Biochemist: The target is a DUF2059 domain-containing protein from Jannaschia, possibly just one domain of it.

Target sequence: MAQTRLRVAILASAIGLAGFAEAQEDDRRALARTYVDMPANQAMMDQMMGADVLAAQFTAGLPPQVELSPGALERIGALMSEAMTSLRPKMQEMMVEGAAETFTAAELRALIEFYSTPEGEGVLLKMPPYFSRTMSELMPEIMQAMSARQTEIIAIIEEGRQ

Starting minibinder sequence: SLFMTVALAPSAVVDIARTIVVTTDEYLEEHGGEIDEDDLRRRIRANVRPVAEAHERAFEAYARLARRAR

A model of the two together, with the target as the first chain:
């Protein structure tokens, strides 16, 4: 009788702990989905996956010997946008899982609260052009800093090969 | 951040698309404008694979270092 009550108590405790952990995980996952699905986040994703944005990035990195008509560039941009659109549901599920694993419930609530405000929405929508401009202005300085170190890098490679 | 995560997948798509275009252009130059589709597709896959793997390896290396820093 005492051993049976102990086994039941141990089993009930294990079931209770499993249920508590599952409920906490479900709470974070629901908050993470709310965060990812916020209209401002969705609008930012729409902007970054646009055919014209992708075509511009593609064109910027083309070797100059590869000449494509404006019509071809537009069609390639559309194909890249279609690929991103087809992947977006899977990407969003991965983002929800990643956010639920990375952030606490309190952190997720803080993100949702801030980005629900007009100011938070405004910041989020300005992030892509802000980042793009900042990186564009910084890139020449990065290239110069790495060029100044080129001789040392070459020497390291020559030494490591021998 | 969510912005950085969203930026990375389009970057890989653009790199792969550029690799396909460059590979096709080189193929046409080498073969006088003629295409053996199976041969070209094999060449494209061979050139795309290291591009995709380089993206994957870079992210794995960063993740490994971030875990060790904790």
């Amino acid at each position: 009788m005492a051993q049976t009550r102990l086994r039941v108590a141990i089993l009930a405790s294990a079931i209770g702990l499993a249920g508590f952990a599952e409920a906490q995980e479900d709470d974070r996952r629901a908050l993470a989905r709310t965060y990812v699905d916020m209209p401002a986040n969705q609008a930012m994703m729409d902007q970054m996956m646009g055919a014209d944005v992708l075509a511009a990035q593609f064109t910027a990195g083309l070797p100059p010997q590869v000449e494509l008509s404006p019509g071809a560039l537009e069609r390639i941009g559309a194909l890249m946008s279609e690929a991103m659109t087809s992947l977006r549901p899977k990407m969003q599920e991965m983002m929800v899982e990643g956010a639920a694993e990375t952030f606490t419930a309190a952190e997720l609530r803080a993100l949702i609260e801030f980005y629900s405000t007009p100011e938070g929405e405004g910041v989020l929508l300005k992030m892509p052009p802000y980042f793009s401009r900042t990186m564009s202005e910084l890139m020449p300085e990065i290239m110069q800093a790495m060029s100044a170190r080129q001789t040392e890098i070459i020497a390291i490679i020559e030494e490591g090969r021998q | 951040s969510l912005f950085m995560t969203v930026a990375l997948a389009p970057s890989a798509v653009v790199d792969i698309a550029r690799t396909i275009v460059v590979t096709t252009d080189e193929y046409l130059e080498e073969h006088g404008g003629e295409i053996d589709e199976d041969d070209l597709r094999r060449r494209i896959r061979a050139n795309v694979r290291p591009v995709a793997e380089a993206h994957e390896r870079a992210f794995e290396a960063y993740a490994r270092l971030a875990r060790r820093a904790r």

Structural biologist: All the structures and binding effects here are computed predictions, presumably reasonable guesses, but not measurements.

Biochemist: What does L28E do in the binder's first helix?

Structural biologist: Predicted binding is essentially unchanged. Neither leucine nor glutamate makes a lasting contact with the target, which may be why the charge is tolerated. Elsewhere, binder V6 loses target M95 and binder A9 loses target M84, at no evident cost. The starting design remains the baseline.

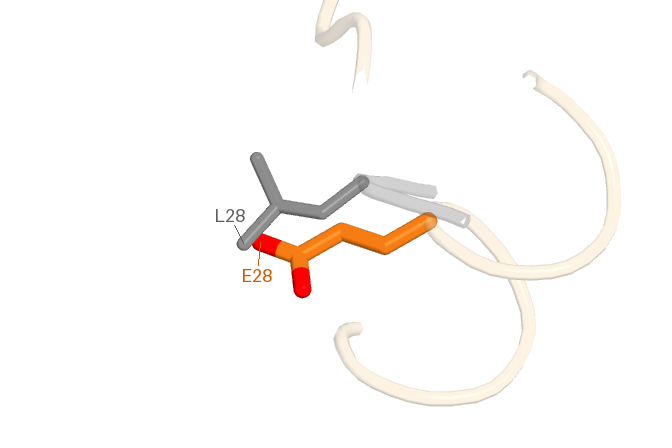
L28E, with the old side chain gray and the new one orange; target residues, blue in close-ups, are too distant to appear here. These views use one predicted model apiece and draw its polar contacts as dashes; some don't hold up in repeat predictions, and the text doesn't count them.

Biochemist: What about P10G together with V13E?

Structural biologist: Predicted binding is much weaker. Binder P10 rests against target M84, and V13 against M80 and M84, but the mutant cannot be placed reliably. Glycine removes a side chain and glutamate brings charge to a greasy methionine patch. Either could be responsible.

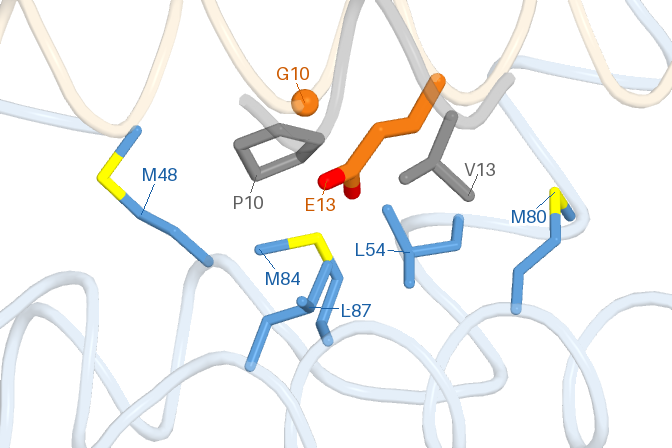
P10G and V13E overlaid on the baseline pose, with target M48, L54, M80, M84 and L87.

Biochemist: How does V22A fare?

Structural biologist: The predicted effect is strongly negative. The binder's valine meets P63 in a target loop, and with alanine the binding pose becomes uncertain. A lone methyl may be too short to cover the proline ring, although one lost contact hardly explains so large a drop.

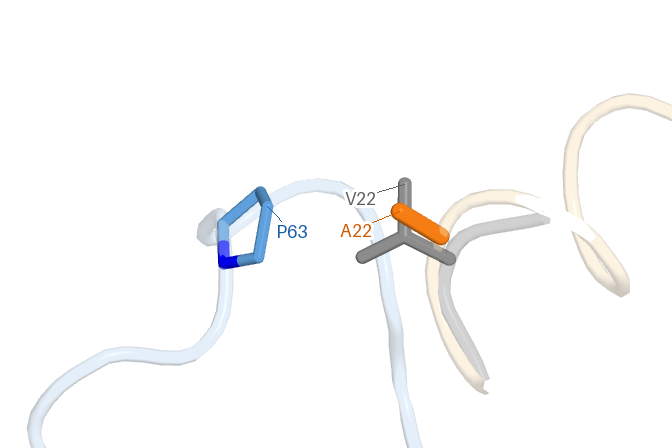
V22A overlaid on the baseline pose, beside target P63.

Biochemist: And A9Q, nearer the start of that helix?

Structural biologist: That makes predicted binding far weaker, with no dependable pose. The binder's alanine lies against target M84. I suspect a long, polar glutamine is hard to accommodate in this methionine-lined spot.

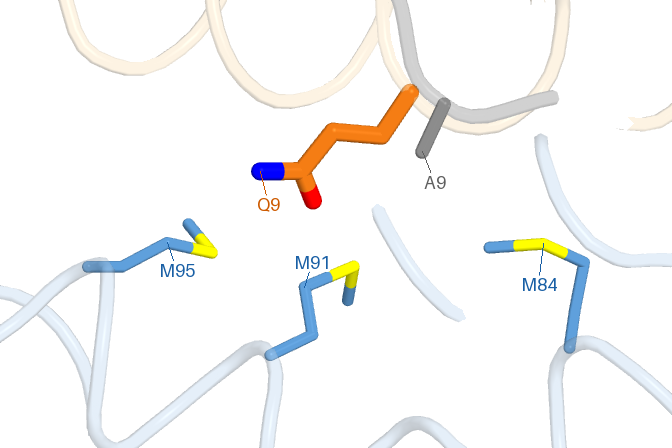
A9Q near target M84, M91 and M95.

Biochemist: Suppose we combine V6P and A17E.

Structural biologist: Predicted binding is again much weaker. Binder V6 nestles among target M45, M48 and M95, while A17 faces F58 and M80. The mutant has no convincing placement. Proline could disturb the helix, and glutamate could bury a charge against nonpolar groups, but the pair doesn't separate those explanations.

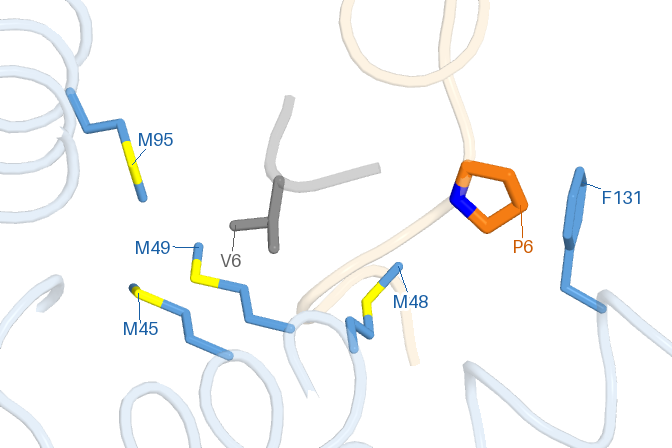
V6P overlaid on the baseline pose, with target M45, M48, M49, M95 and F131.

Biochemist: What happens with V21I and D25E?

Structural biologist: The predicted effect is negative. At binder position 21, isoleucine keeps valine's contact with target F58 and also reaches I76. At 25, glutamate touches target V66 just as aspartate does. Both side chains grow by a carbon, so crowding is conceivable, but the contacts don't account for the decline.

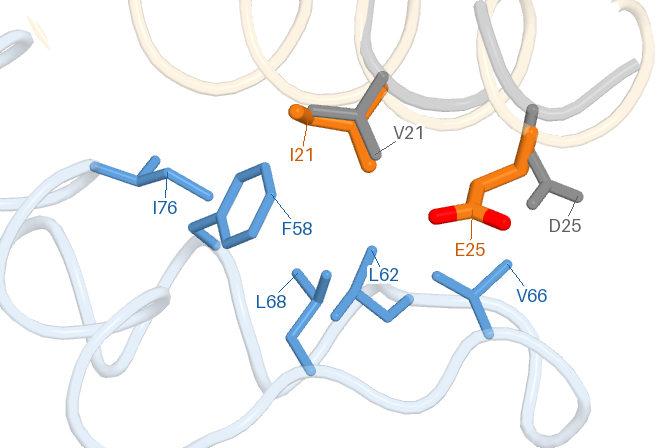
V21I and D25E with target F58, L62, V66, L68 and I76.

Biochemist: What does V22I give?

Structural biologist: There is no appreciable change in predicted binding. Isoleucine sits against target P63 as valine does. Given the alanine result, this position seems to need some nonpolar bulk, with no reward for an extra carbon. The baseline keeps valine.

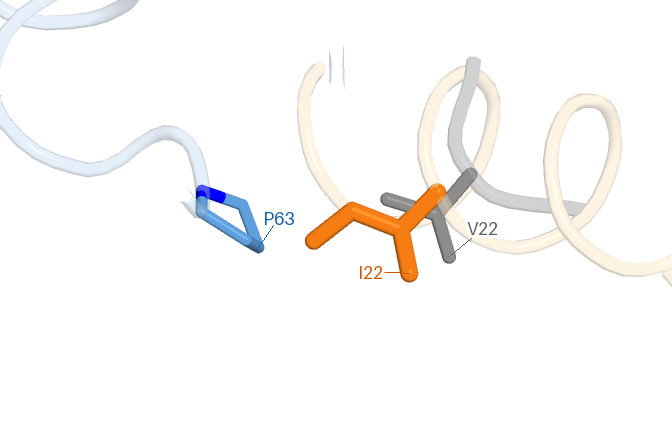
V22I beside target P63.

Biochemist: How about F3Y with R18I?

Structural biologist: Together they make predicted binding weaker. Binder F3 occupies a pocket formed by target M44, M48, M127, P128 and F131, and tyrosine retains all but M127. Binder R18 hydrogen-bonds to the target backbone at Q57 and G61 and lies along F58, G61 and L62. Isoleucine still touches F58 and G61, but loses L62 and cannot form those bonds. Either mutation may contribute.

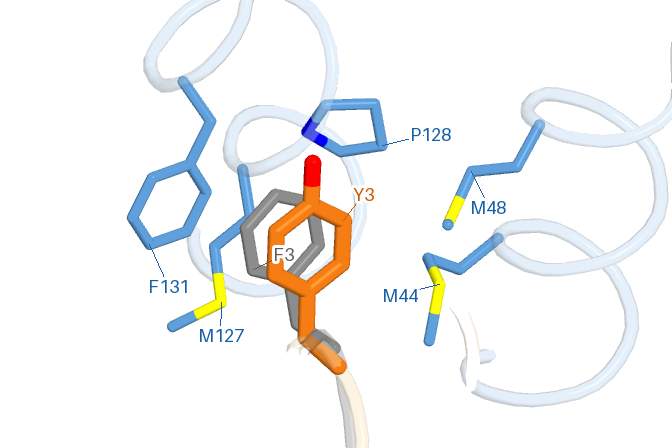
F3Y among target M44, M48, M127, P128 and F131.

Biochemist: And F3M alone?

Structural biologist: Its predicted effect is strongly negative, and the binder no longer settles into a credible pose. Methionine is hydrophobic too, so greasiness seems insufficient. The target's methionines, P128 and F131 probably suit a broad, rigid aromatic ring better than a flexible chain.

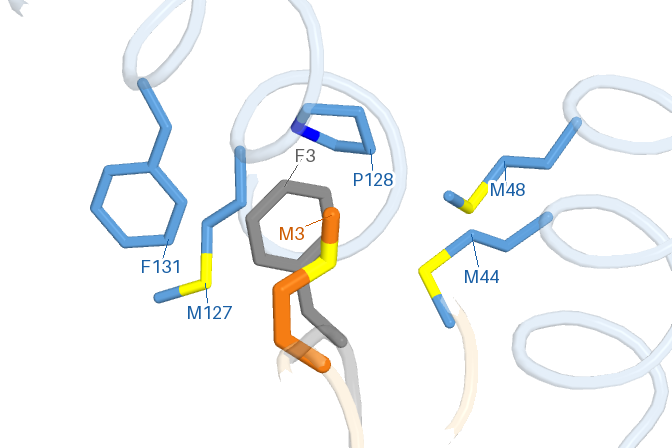
F3M with target M44, M48, M127, P128 and F131.

Biochemist: What comes of R18G?

Structural biologist: Predicted binding is weaker. Glycine only grazes target F58, giving up arginine's backbone hydrogen bonds and its contacts with G61 and L62. This single mutation suggests that arginine is useful in its own right, probably through both its long stem and its polar tip. Glycine may also loosen the helix.

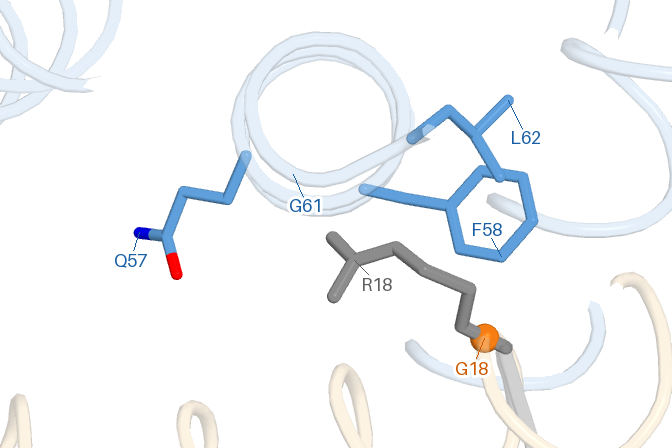
R18G near target Q57, F58, G61 and L62.

Biochemist: What if L2K is paired with A9V?

Structural biologist: We get far weaker predicted binding and no trustworthy pose. Binder L2 normally tucks against target Y35, N41 and M95, a largely nonpolar site that may resist lysine's charge. Valine could also crowd the spot where A9 meets target M84. I can't apportion the loss.

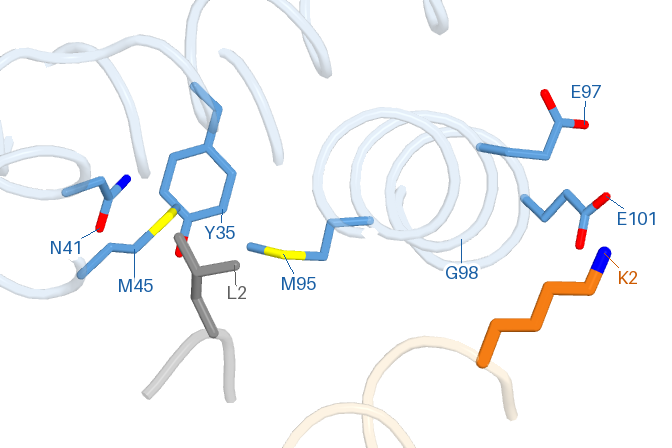
L2K overlaid on the baseline pose, with target Y35, N41, M45, M95, E97, G98 and E101.

Biochemist: And F3I with V22M?

Structural biologist: The predicted effect is large and negative. With the pose uncertain, neither the binder's contacts in the F131 pocket nor its contact with target P63 can be counted on. Losing the aromatic ring fits the F3M result, though methionine at 22 could contribute too.

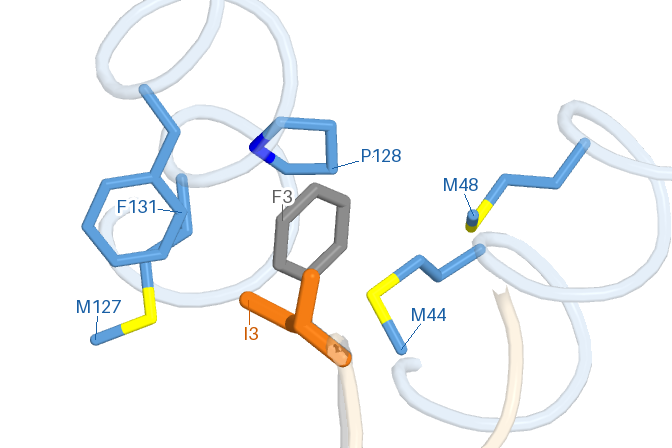
F3I among target M44, M48, M127, P128 and F131.

Biochemist: What do N47D and A58Q do in the binder's second helix?

Structural biologist: Predicted binding is stronger. Neither position has a persistent target contact before or after. Meanwhile, binder V14 picks up target L54, V6 loses target M95, and A9 largely slips off target M84. An indirect effect on the binder's fold is possible, but the contacts offer no clear explanation or way to divide the credit. This design becomes the baseline, with both mutations carried forward.

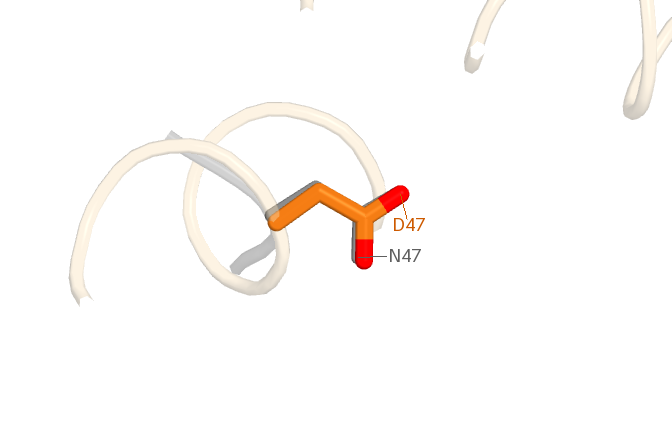
N47D, with no target residue near enough to be drawn.

Biochemist: On that baseline, what about L2Y and R18Q?

Structural biologist: The pair has a negative predicted effect. Here binder L2 contacts target Y35, V36, N41 and M95. Tyrosine gives up V36 but adds M44, M45 and a hydrogen bond to the N41 backbone. Binder R18 bonds to the backbone of target Q57, F58 and G61, whereas glutamine keeps only the bond to F58 and no longer reaches L62. Binder V14 also loses target L54. Shortening arginine plausibly costs something, as with R18G, but tyrosine's own effect is unresolved.

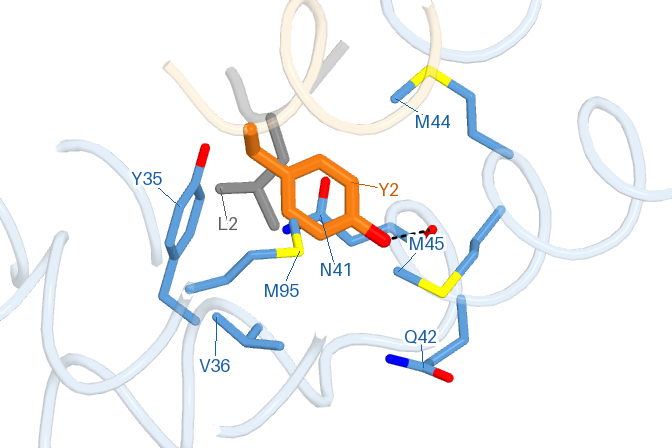
L2Y with target Y35, V36, N41, Q42, M44, M45 and M95.

Biochemist: How do A9P and P10D turn out?

Structural biologist: Predicted binding stays about level. Binder A9 only brushes target M84 and M91, while proline there makes firmer contact with M91. At binder position 10, aspartate meets target L54 in place of proline's M84. Binder L2 trades target M95 for M45, V6 gains target M49, and V14 loses target L54. These shifts may offset one another. Neither mutation is kept.

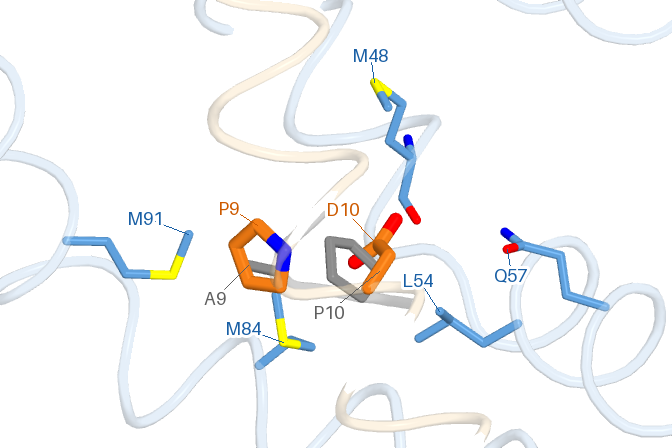
A9P and P10D near target M48, L54, Q57, M84 and M91.

Biochemist: And P10S by itself?

Structural biologist: Predicted binding is much stronger. Serine preserves proline's contact with target M84. Nearby, binder T5 gains target M91 and V6 gains target M49, while V14 loses target L54. Serine restores the backbone NH that proline lacks, which might let the helix seat better. Removing proline isn't necessarily enough, since the designs with glycine or aspartate here show no gain, though both carry a second mutation. P10S joins the baseline.

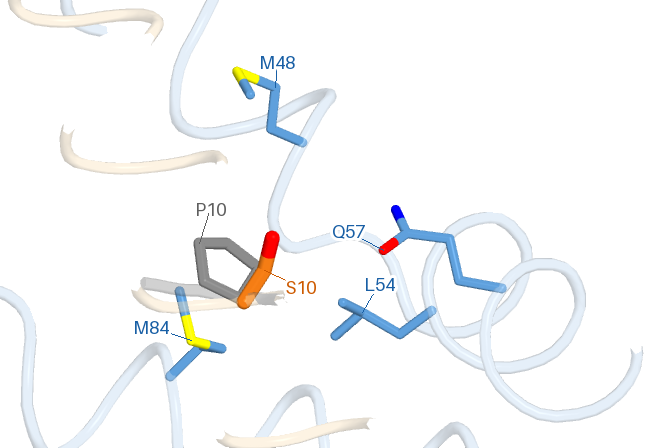
P10S with target M48, L54, Q57 and M84.

Biochemist: What happens when L2H and V22M are added?

Structural biologist: They make predicted binding weaker. At binder position 2, histidine keeps target Y35, V36 and M95 but loses leucine's contacts with N41 and M45. Methionine at 22 still meets target P63, while binder R18 loses its hydrogen bond to the target's G61 backbone. The more polar histidine may fit less well, or methionine may disturb the loop. The baseline stands.

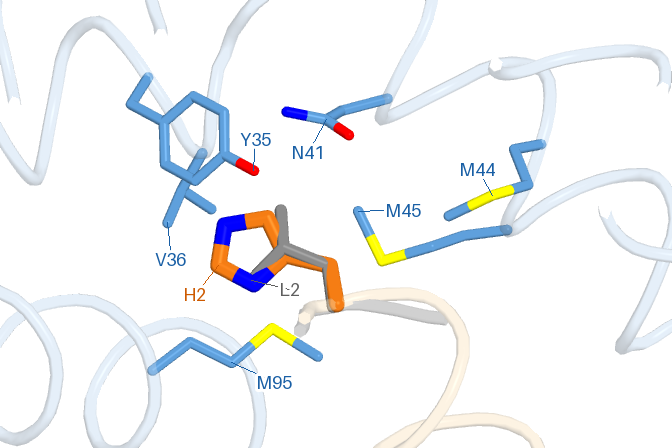
L2H with target Y35, V36, N41, M44, M45 and M95.

Biochemist: Which design comes out best overall?

Structural biologist: The one carrying P10S, N47D and A58Q. Its predicted binding is far stronger than the starting design's, and its interface is modelled with confidence.

Final sequence: SLFMTVALASSAVVDIARTIVVTTDEYLEEHGGEIDEDDLRRRIRADVRPVAEAHERQFEAYARLARRAR

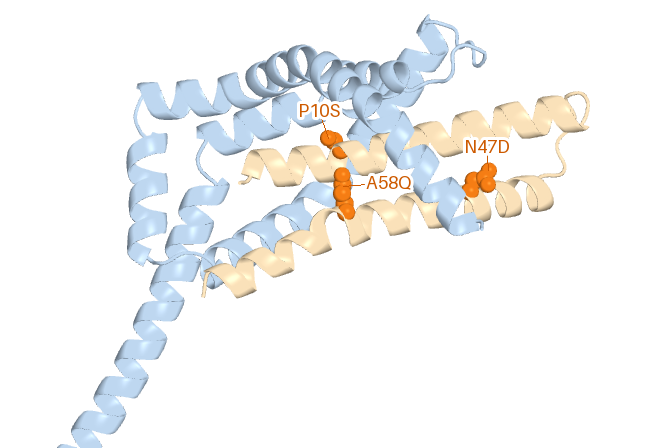
The final complex, with the target pale blue, the binder pale orange and the side chains that differ from the start as orange spheres.

Biochemist: So what does this target want from a binder?

Structural biologist: The predictions favor a helix with a mostly nonpolar face laid along the target's methionine-rich surface. At one end, they favor phenylalanine at binder position 3, in the pocket of target M44, M48, M127, P128 and F131. Leucine at 2 covers the patch around target Y35, and binder T5 and V6 meet further methionines.

In the middle, they favor compact side chains: alanine at 9, serine at 10 against target M84, and V13, V14 and A17 across target M80, M84 and F58. Farther along, arginine at 18 supplies hydrogen bonds to the target backbone, valine or isoleucine at 22 covers target P63, and binder V21 and D25 meet target L68 and V66. Away from the interface, binder D47 and Q58 are favored as a pair.

The clearest things to avoid are methionine at 3, glutamine at 9, glycine at 18 and alanine at 22. Charges at 2, 13 or 17 and proline at 6 also look risky, though that evidence comes only from paired mutations. Extra contacts from larger side chains are no guarantee of stronger predicted binding.